Scientist: What is the target?

Colleague: A PPOX class F420-dependent oxidoreductase from Gammaproteobacteria, or possibly one domain of it.

Scientist: And the site?

Colleague: A surface of strands, loops and helices that mixes charged and hydrophobic side chains. None of these binders has been made or assayed, so every structure and binding effect is a prediction.

Scientist: The target's sequence is: MTDPMAQSDLDSDPAHPPEFASAECINLVTRRRNGAEVATPVWFVPWNDKVCLRTATRFGKVKRLRNDPLVRYAACDWDGKVSGPWLEGRAELILATDARATAIDRLLDARYGERRAEMNRLMQAEGMEPIFIAITADAP

Our starting minibinder, 67 residues long, is: MKVLEVKAKDGDKEYILRFKVPDETYEESKKTMDKVGKKYGGDMNDIIEVLWNQLPGIELLEEILLN

Co-folded model of the target and the binder:
Amino acid sequence: MTDPMAQSDLDSDPAHPPEFASAECINLVTRRRNGAEVATPVWFVPWNDKVCLRTATRFGKVKRLRNDPLVRYAACDWDGKVSGPWLEGRAELILATDARATAIDRLLDARYGERRAEMNRLMQAEGMEPIFIAITADAP
Amino acid sequence: MKVLEVKAKDGDKEYILRFKVPDETYEESKKTMDKVGKKYGGDMNDIIEVLWNQLPGIELLEEILLN
């Protein structure tokens, strides 16, 4: 068992294949108004039967999700190389002031450690406004 | 530290993005910037996110509007 908490959470979630338990990232596909798909790898955590992540309000995936909340996502490595099946779902944007954001943020810190701490410092230094995303998987 | 420039767009607005990169990774950073720019169709807000994640030590210095 490589990570008991992450493995346990995802192994008990019938909506998510086992590749999610060991994956560095998900490759998150969001859509432009014209239907074009844009895949961006992101760090994630399971929380409340959802796949959750933090990003920045200025980034393209946030602009796209405000228009179209439907997503596809798959377990992938840091470079976005997919290692398992694609899922479909619906993304909800969660403001940084929401209590759910605090829970997701703590789980991300625990999962990614010092690499995330450096990212938090960079986000603050560059004035990036954080926003969170919770993805509910579509029923199989 | 050296500066690399990437041409990008946000809708119909065109920009030059100027990034500060470490001297020791300059050539690799240039290759990565070219690859990312092509992969994301020049989209400014995707390019910034992806380069920020893939290039340690990178800093966005400025976004210069061209039109």

We compare each candidate with the parent, the best design so far. How's binding affected by E49L with W52S?

Colleague: Very negatively, the predictions say. In the binder's second helix, Glu49 pairs with target Lys61 and touches Phe59, while Trp52 rests against target Phe59, Leu122, Met123, Glu126 and Met128. With that charge and ring gone, no reliable complex emerges, though neither change can be singled out.

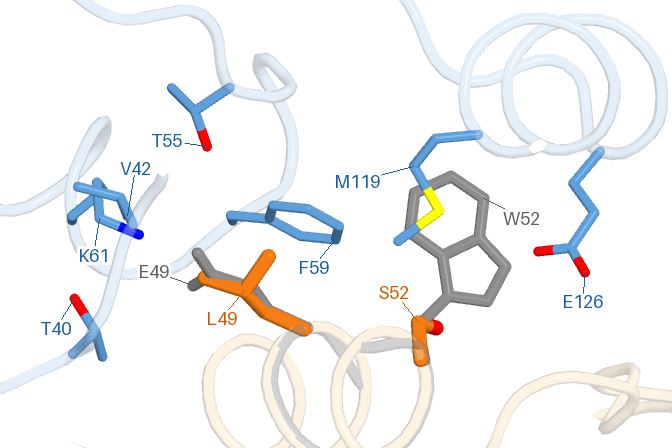
E49L and W52S overlaid on the parent's pose near Phe59, Lys61 and Glu126, with old side chains gray, new ones orange and target residues blue. Throughout, dashed lines are the polar contacts of just the one model drawn; the description keeps to bonds found in a majority of the models.

Scientist: Estimate whether E63L improves, impairs, or maintains binding.

Colleague: Likely impairs it severely. Glu63, on the binder's third strand, forms a salt bridge with target Arg58. Leucine cannot, and the binder's placement becomes uncertain.

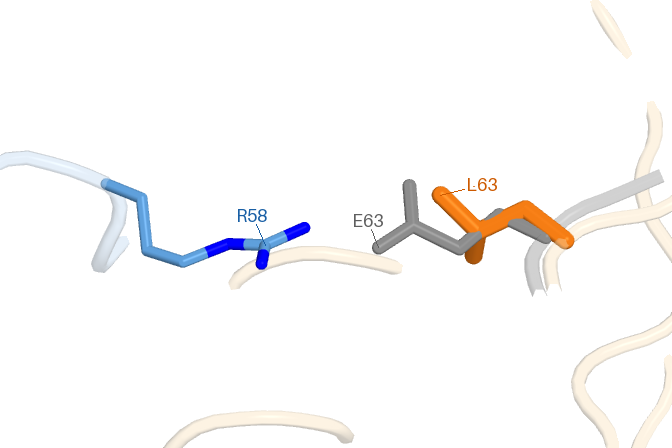
E63L beside target Arg58.

Scientist: What's the verdict on W52S alone?

Colleague: Unfavourable, with much weaker predicted binding and no dependable pose. Serine is probably too small and polar to cover the target's largely hydrophobic patch around Leu122 and Met123.

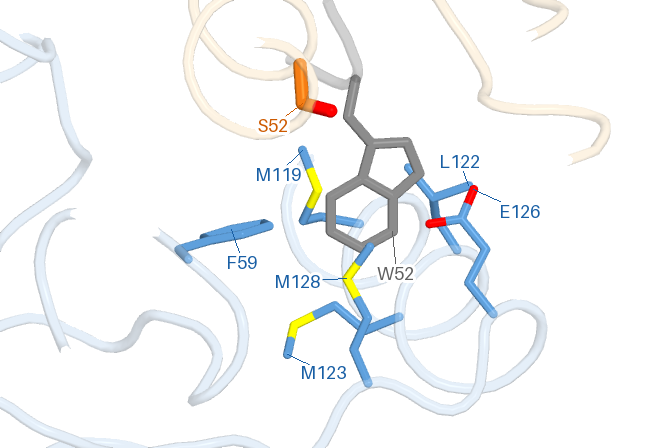
W52S with target Phe59, Leu122, Met123 and Met128.

Scientist: How's binding affected by D43N with L60F?

Colleague: It's predicted to fall sharply. Asp43, in a binder loop, loses the charge that pairs with target Arg32. Leu60, on the third strand, only grazes target Arg58 and Glu126, and becomes bulkier. Either change could explain why docking turns unreliable.

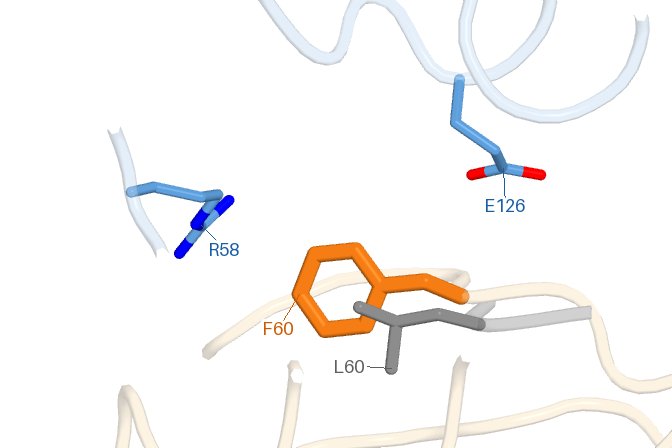
L60F near target Arg58 and Glu126.

Scientist: Estimate the effect of E63D.

Colleague: Likely a large loss of binding, with no settled pose. Aspartate keeps the charge but is one carbon shorter, perhaps too short to reach target Arg58.

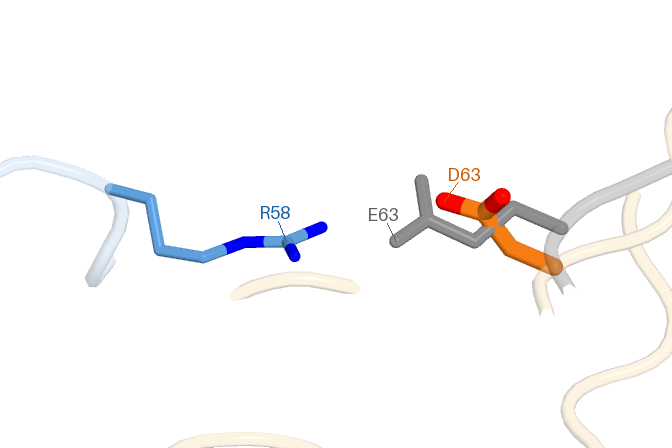
E63D beside target Arg58.

Scientist: And the verdict on E63Q?

Colleague: Unfavourable, with weaker predicted binding. Glutamine keeps glutamate's length, and a hydrogen bond to target Arg58 replaces the salt bridge. This milder loss suggests that both reach and charge matter.

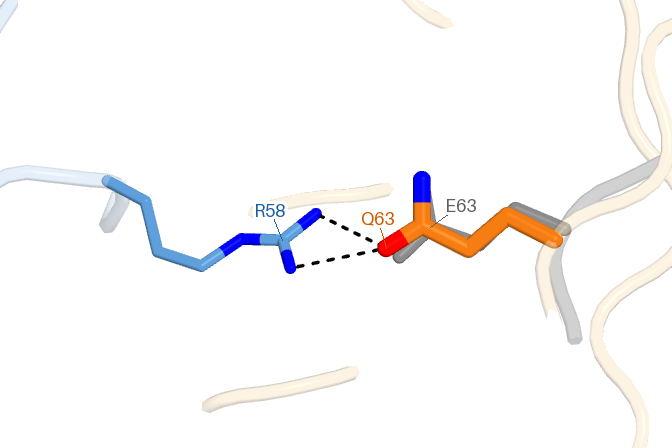
E63Q beside target Arg58.

Scientist: How's binding affected by Y40R?

Colleague: Negatively, in the prediction. Tyr40, in the binder's first helix, lies against target Val38 and Thr40 and hydrogen-bonds to Ala39's backbone. Arginine keeps these contacts except Thr40, and binder Asp43 switches from target Arg32 to Lys63. The flat ring seems to fit better.

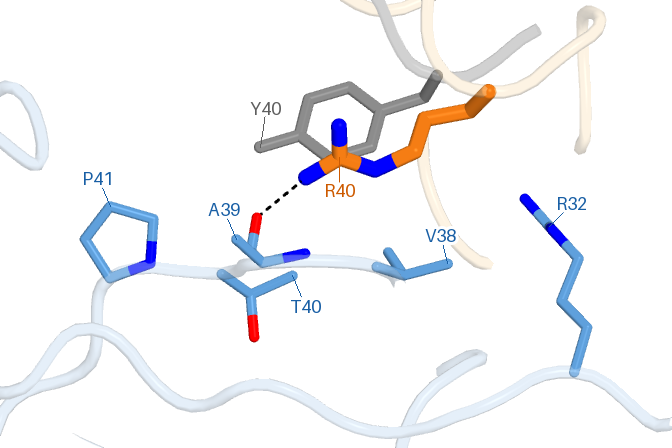
Y40R with target Arg32, Val38, Ala39 and Thr40.

Scientist: Estimate what E49Q does.

Colleague: It likely impairs binding badly, leaving the complex ill-defined. Glutamine is similar in shape but neutral, which points to the salt bridge with target Lys61 as important.

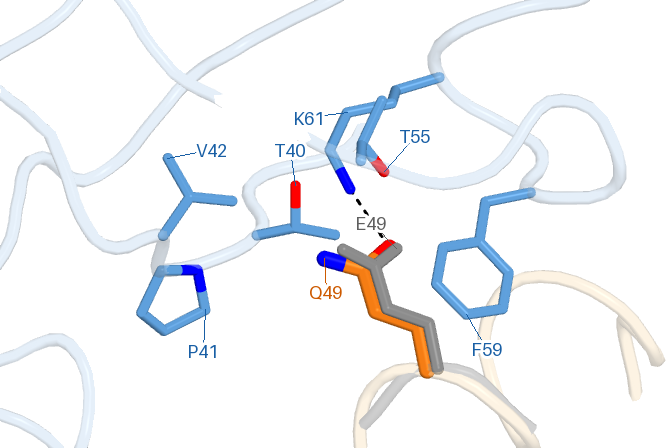
E49Q near target Phe59 and Lys61.

Scientist: What's the verdict on N45S?

Colleague: Unfavourable: predicted binding weakens. Asn45, in the second helix, nestles against target Arg58 and Phe59. Serine instead makes a backbone hydrogen bond with Gly60. Binder Glu49 gains bonds to the target's backbone, but Tyr40 loses target Ala39 and Thr40, and Asp43 again trades Arg32 for Lys63. The smaller residue may let the binder shift.

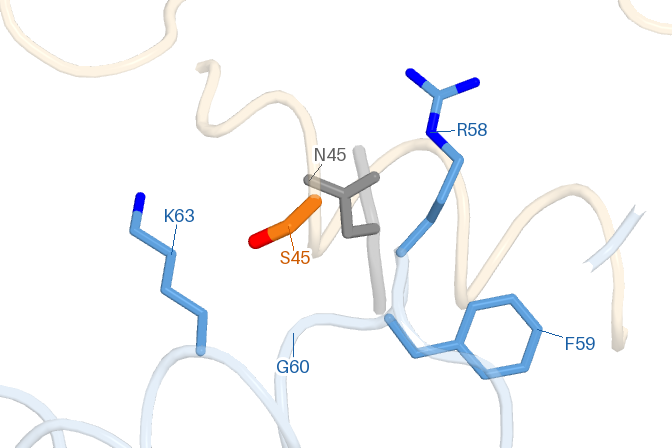
N45S with target Arg58, Phe59 and Gly60.

Scientist: How's binding affected by N45S with D46L?

Colleague: It's expected to drop steeply, with no trustworthy pose. Binder Asp46 forms salt bridges with target Arg32 and Arg64. Since N45S alone costs less, putting leucine between those positive charges probably adds to the damage.

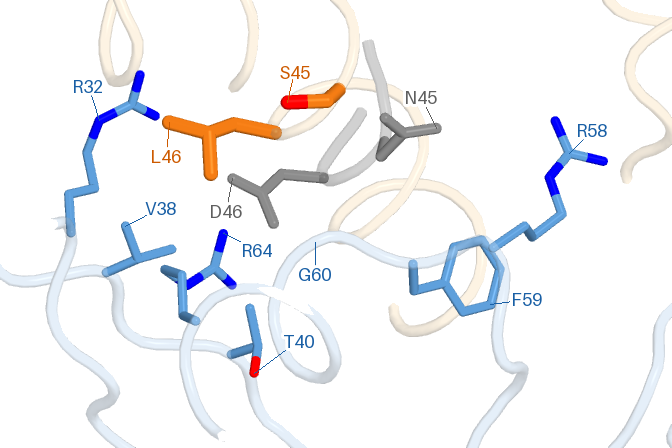
N45S and D46L near target Arg32, Phe59 and Arg64.

Scientist: Estimate the effect of E49D.

Colleague: It likely improves binding greatly. Aspartate keeps the contacts with target Lys61 and Phe59. Elsewhere, binder Val50 meets target Thr40, Asn53 bonds to Trp78's backbone, and Glu59 reaches Leu122. A shorter acid may let the helix settle closer. This becomes the parent.

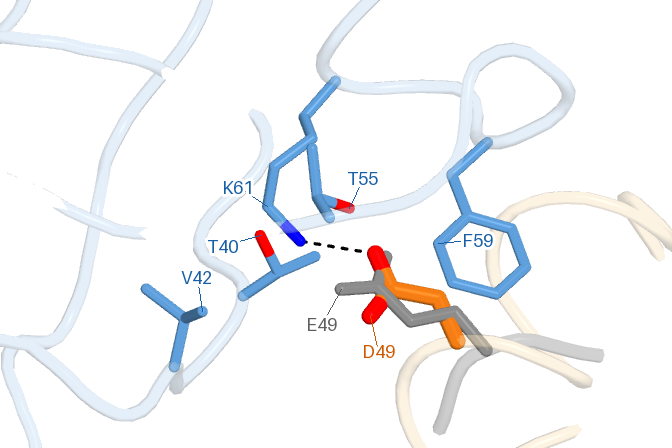
E49D with target Thr40, Phe59 and Lys61.

Scientist: What's the verdict on Y40Q with E63L?

Colleague: Strongly unfavourable for predicted binding, and the pose is unresolved. The ring against target Val38 and Thr40 goes, as does the acid facing Arg58. E63L alone is very costly in the starting design, so Y40Q's share is unclear.

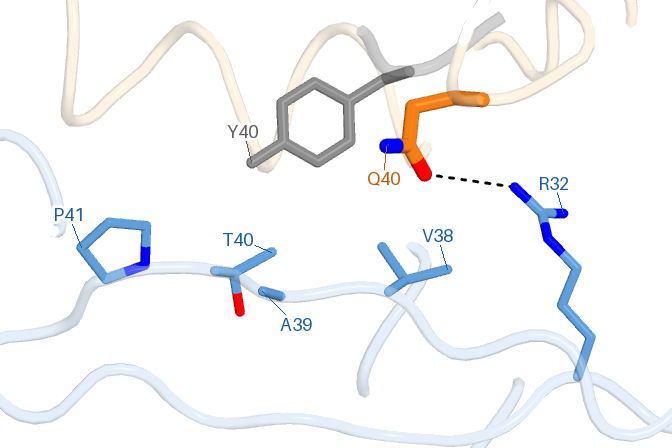
Y40Q near target Val38, Ala39 and Thr40.

Scientist: How's binding affected by P56R?

Colleague: Very negatively, as modelled. Neither residue at this binder loop position touches the target steadily, so direct contacts don't explain it. Binder Asn45 loses target Arg58 and Asn53 loses its bond to Trp78, although Trp52 gains Phe59 and Glu59 gains Glu126. Proline's rigidity may hold the loop in shape.

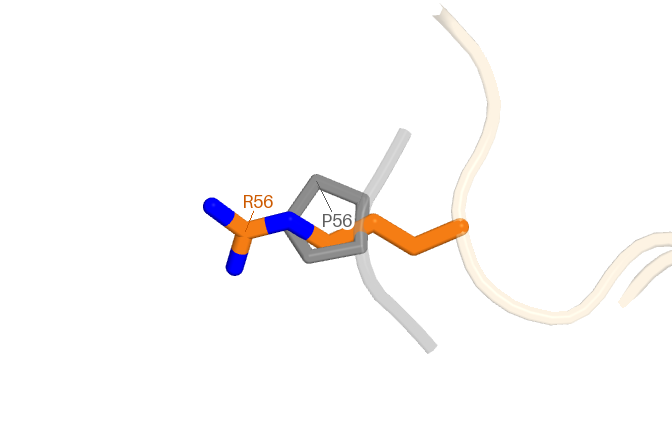
P56R, with no target residue close enough to draw.

Scientist: Estimate what Y40I does.

Colleague: It likely impairs binding heavily. Isoleucine keeps no lasting contact with the target. It is hydrophobic, but lacks tyrosine's reach and a polar tip for target Ala39's backbone.

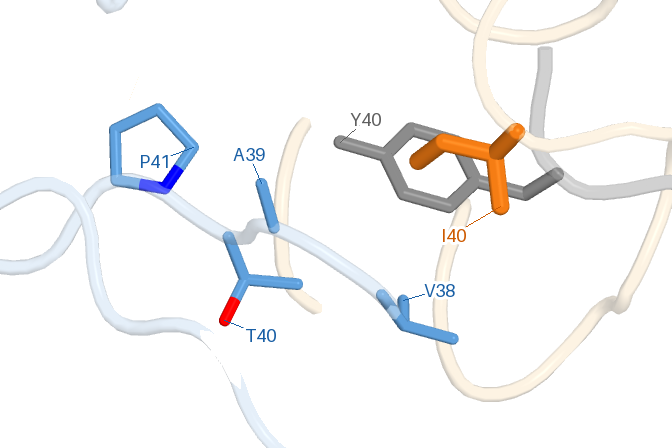
Y40I near target Val38, Ala39 and Thr40.

Scientist: What's the verdict on W52F?

Colleague: Favourable: predicted binding improves. In the parent, Trp52 touches target Met119, Leu122, Met123, Glu126 and Met128. Phenylalanine retains Leu122, Met123 and Met128, while binder Leu60 loses a backbone hydrogen bond to Glu126. Those losses don't explain the gain, but a compact ring may fit more comfortably while still covering what serine cannot. W52F joins E49D in the parent.

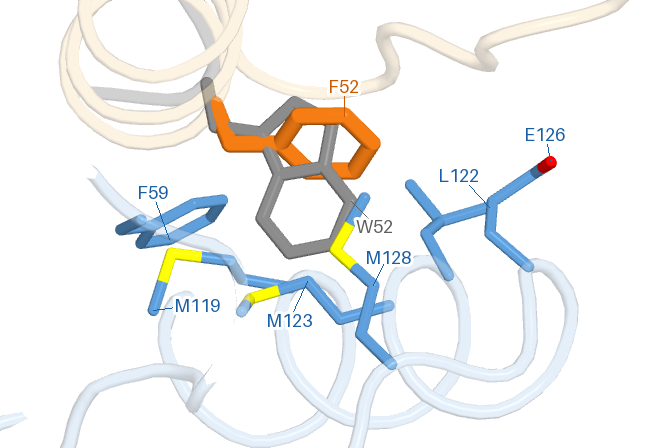
W52F with target Leu122, Met123 and Met128.

Scientist: How's binding affected by E59M?

Colleague: It isn't, really, by prediction. On the binder's third strand, methionine leans on target Leu122 just as glutamate does, so charge seems unimportant here. The parent keeps Glu59.

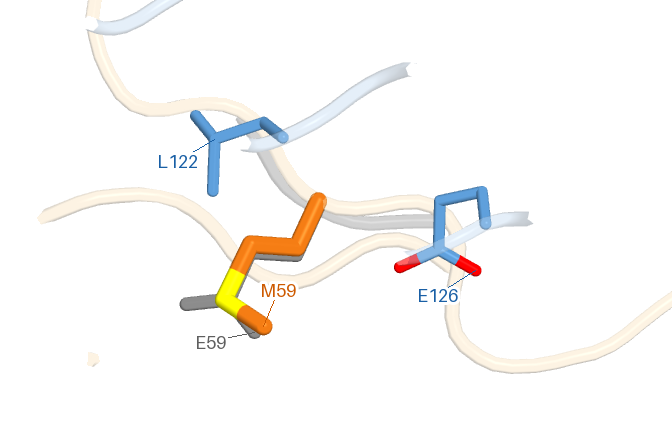
E59M near target Leu122 and Glu126.

Scientist: Estimate the effect of K39R with N53R.

Colleague: They likely improve binding. In the first helix, Lys39 has no steady partner, whereas Arg39 pairs with target Asp79. In the second, Asn53 only brushes the target, whereas Arg53 lies along Cys25, Pro41, Trp43 and Met119 and hydrogen-bonds to the backbones of Pro41 and Trp78. Arginine's reach plausibly outweighs the contacts lost between binder Asn45 and target Arg58, and binder Glu59 and target Leu122. Both changes are kept, with the credit undivided.

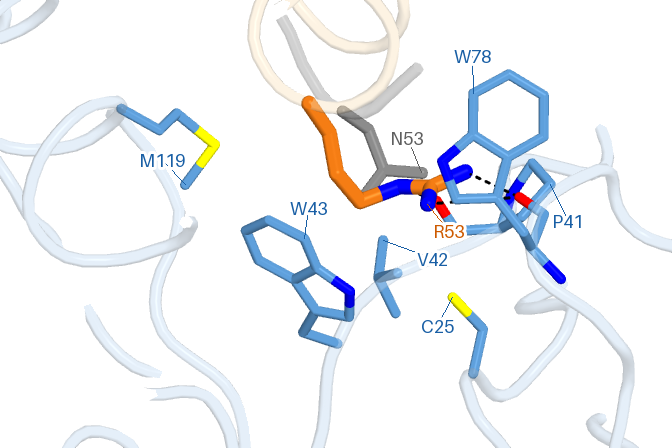
N53R with target Cys25, Pro41, Trp43, Trp78 and Met119.

Scientist: What's the verdict on Y40S with Q54M?

Colleague: Unfavourable, with far weaker predicted binding. Ser40 gives up tyrosine's contacts and just skims target Arg32. Gln54, in the second helix, touches target Trp78 and hydrogen-bonds to Asp79, while methionine merely grazes Asp79. Binder Lys35 and Arg39 also lose their salt bridges to Asp79, and Asn45 its bond to Gly60. New contacts from binder Asn45 to Arg58 and Arg53 to Trp78 apparently don't compensate. Either change could be responsible.

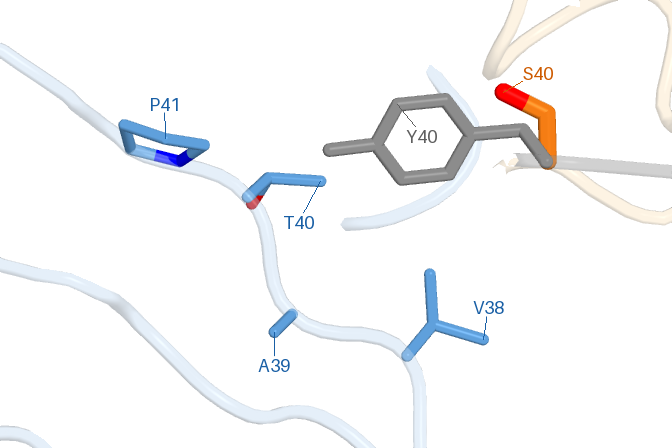
Y40S near target Val38, Ala39 and Thr40.

Scientist: Which design comes out best?

Colleague: The one carrying K39R, E49D, W52F and N53R. It is predicted to bind far better than the start, with a confidently modelled interface.

Its sequence is: MKVLEVKAKDGDKEYILRFKVPDETYEESKKTMDKVGKRYGGDMNDIIDVLFRQLPGIELLEEILLN

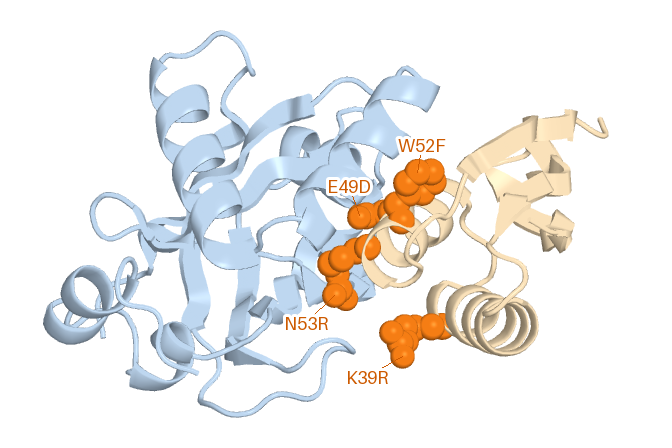
The final complex, with the target pale blue, the binder pale orange and the changed side chains as orange spheres.

Scientist: So what does this target want from a binder?

Colleague: The predictions favour acids facing its positive residues: binder Asp43 and Asp46 at target Arg32, Asp46 also at Arg64, Asp49 at Lys61, and Glu63 at Arg58. Length matters, with the shorter acid preferred at 49 and the longer at 63.

They also favour aromatic rings, with Tyr40 against target Val38 and Thr40, and Phe52 against Leu122, Met123 and Met128. Binder Asn45 suits target Phe59. Arginines at 39 and 53 are favoured as a pair, reaching target Asp79 and the backbone at Pro41 and Trp78, while binder Lys35 and Gln54 also engage Asp79.

Position 59 tolerates methionine, but the predictions argue against neutralising the interface acids, removing either ring, shrinking Asn45, or swapping Pro56 for arginine, even though that proline makes no steady contact with the target.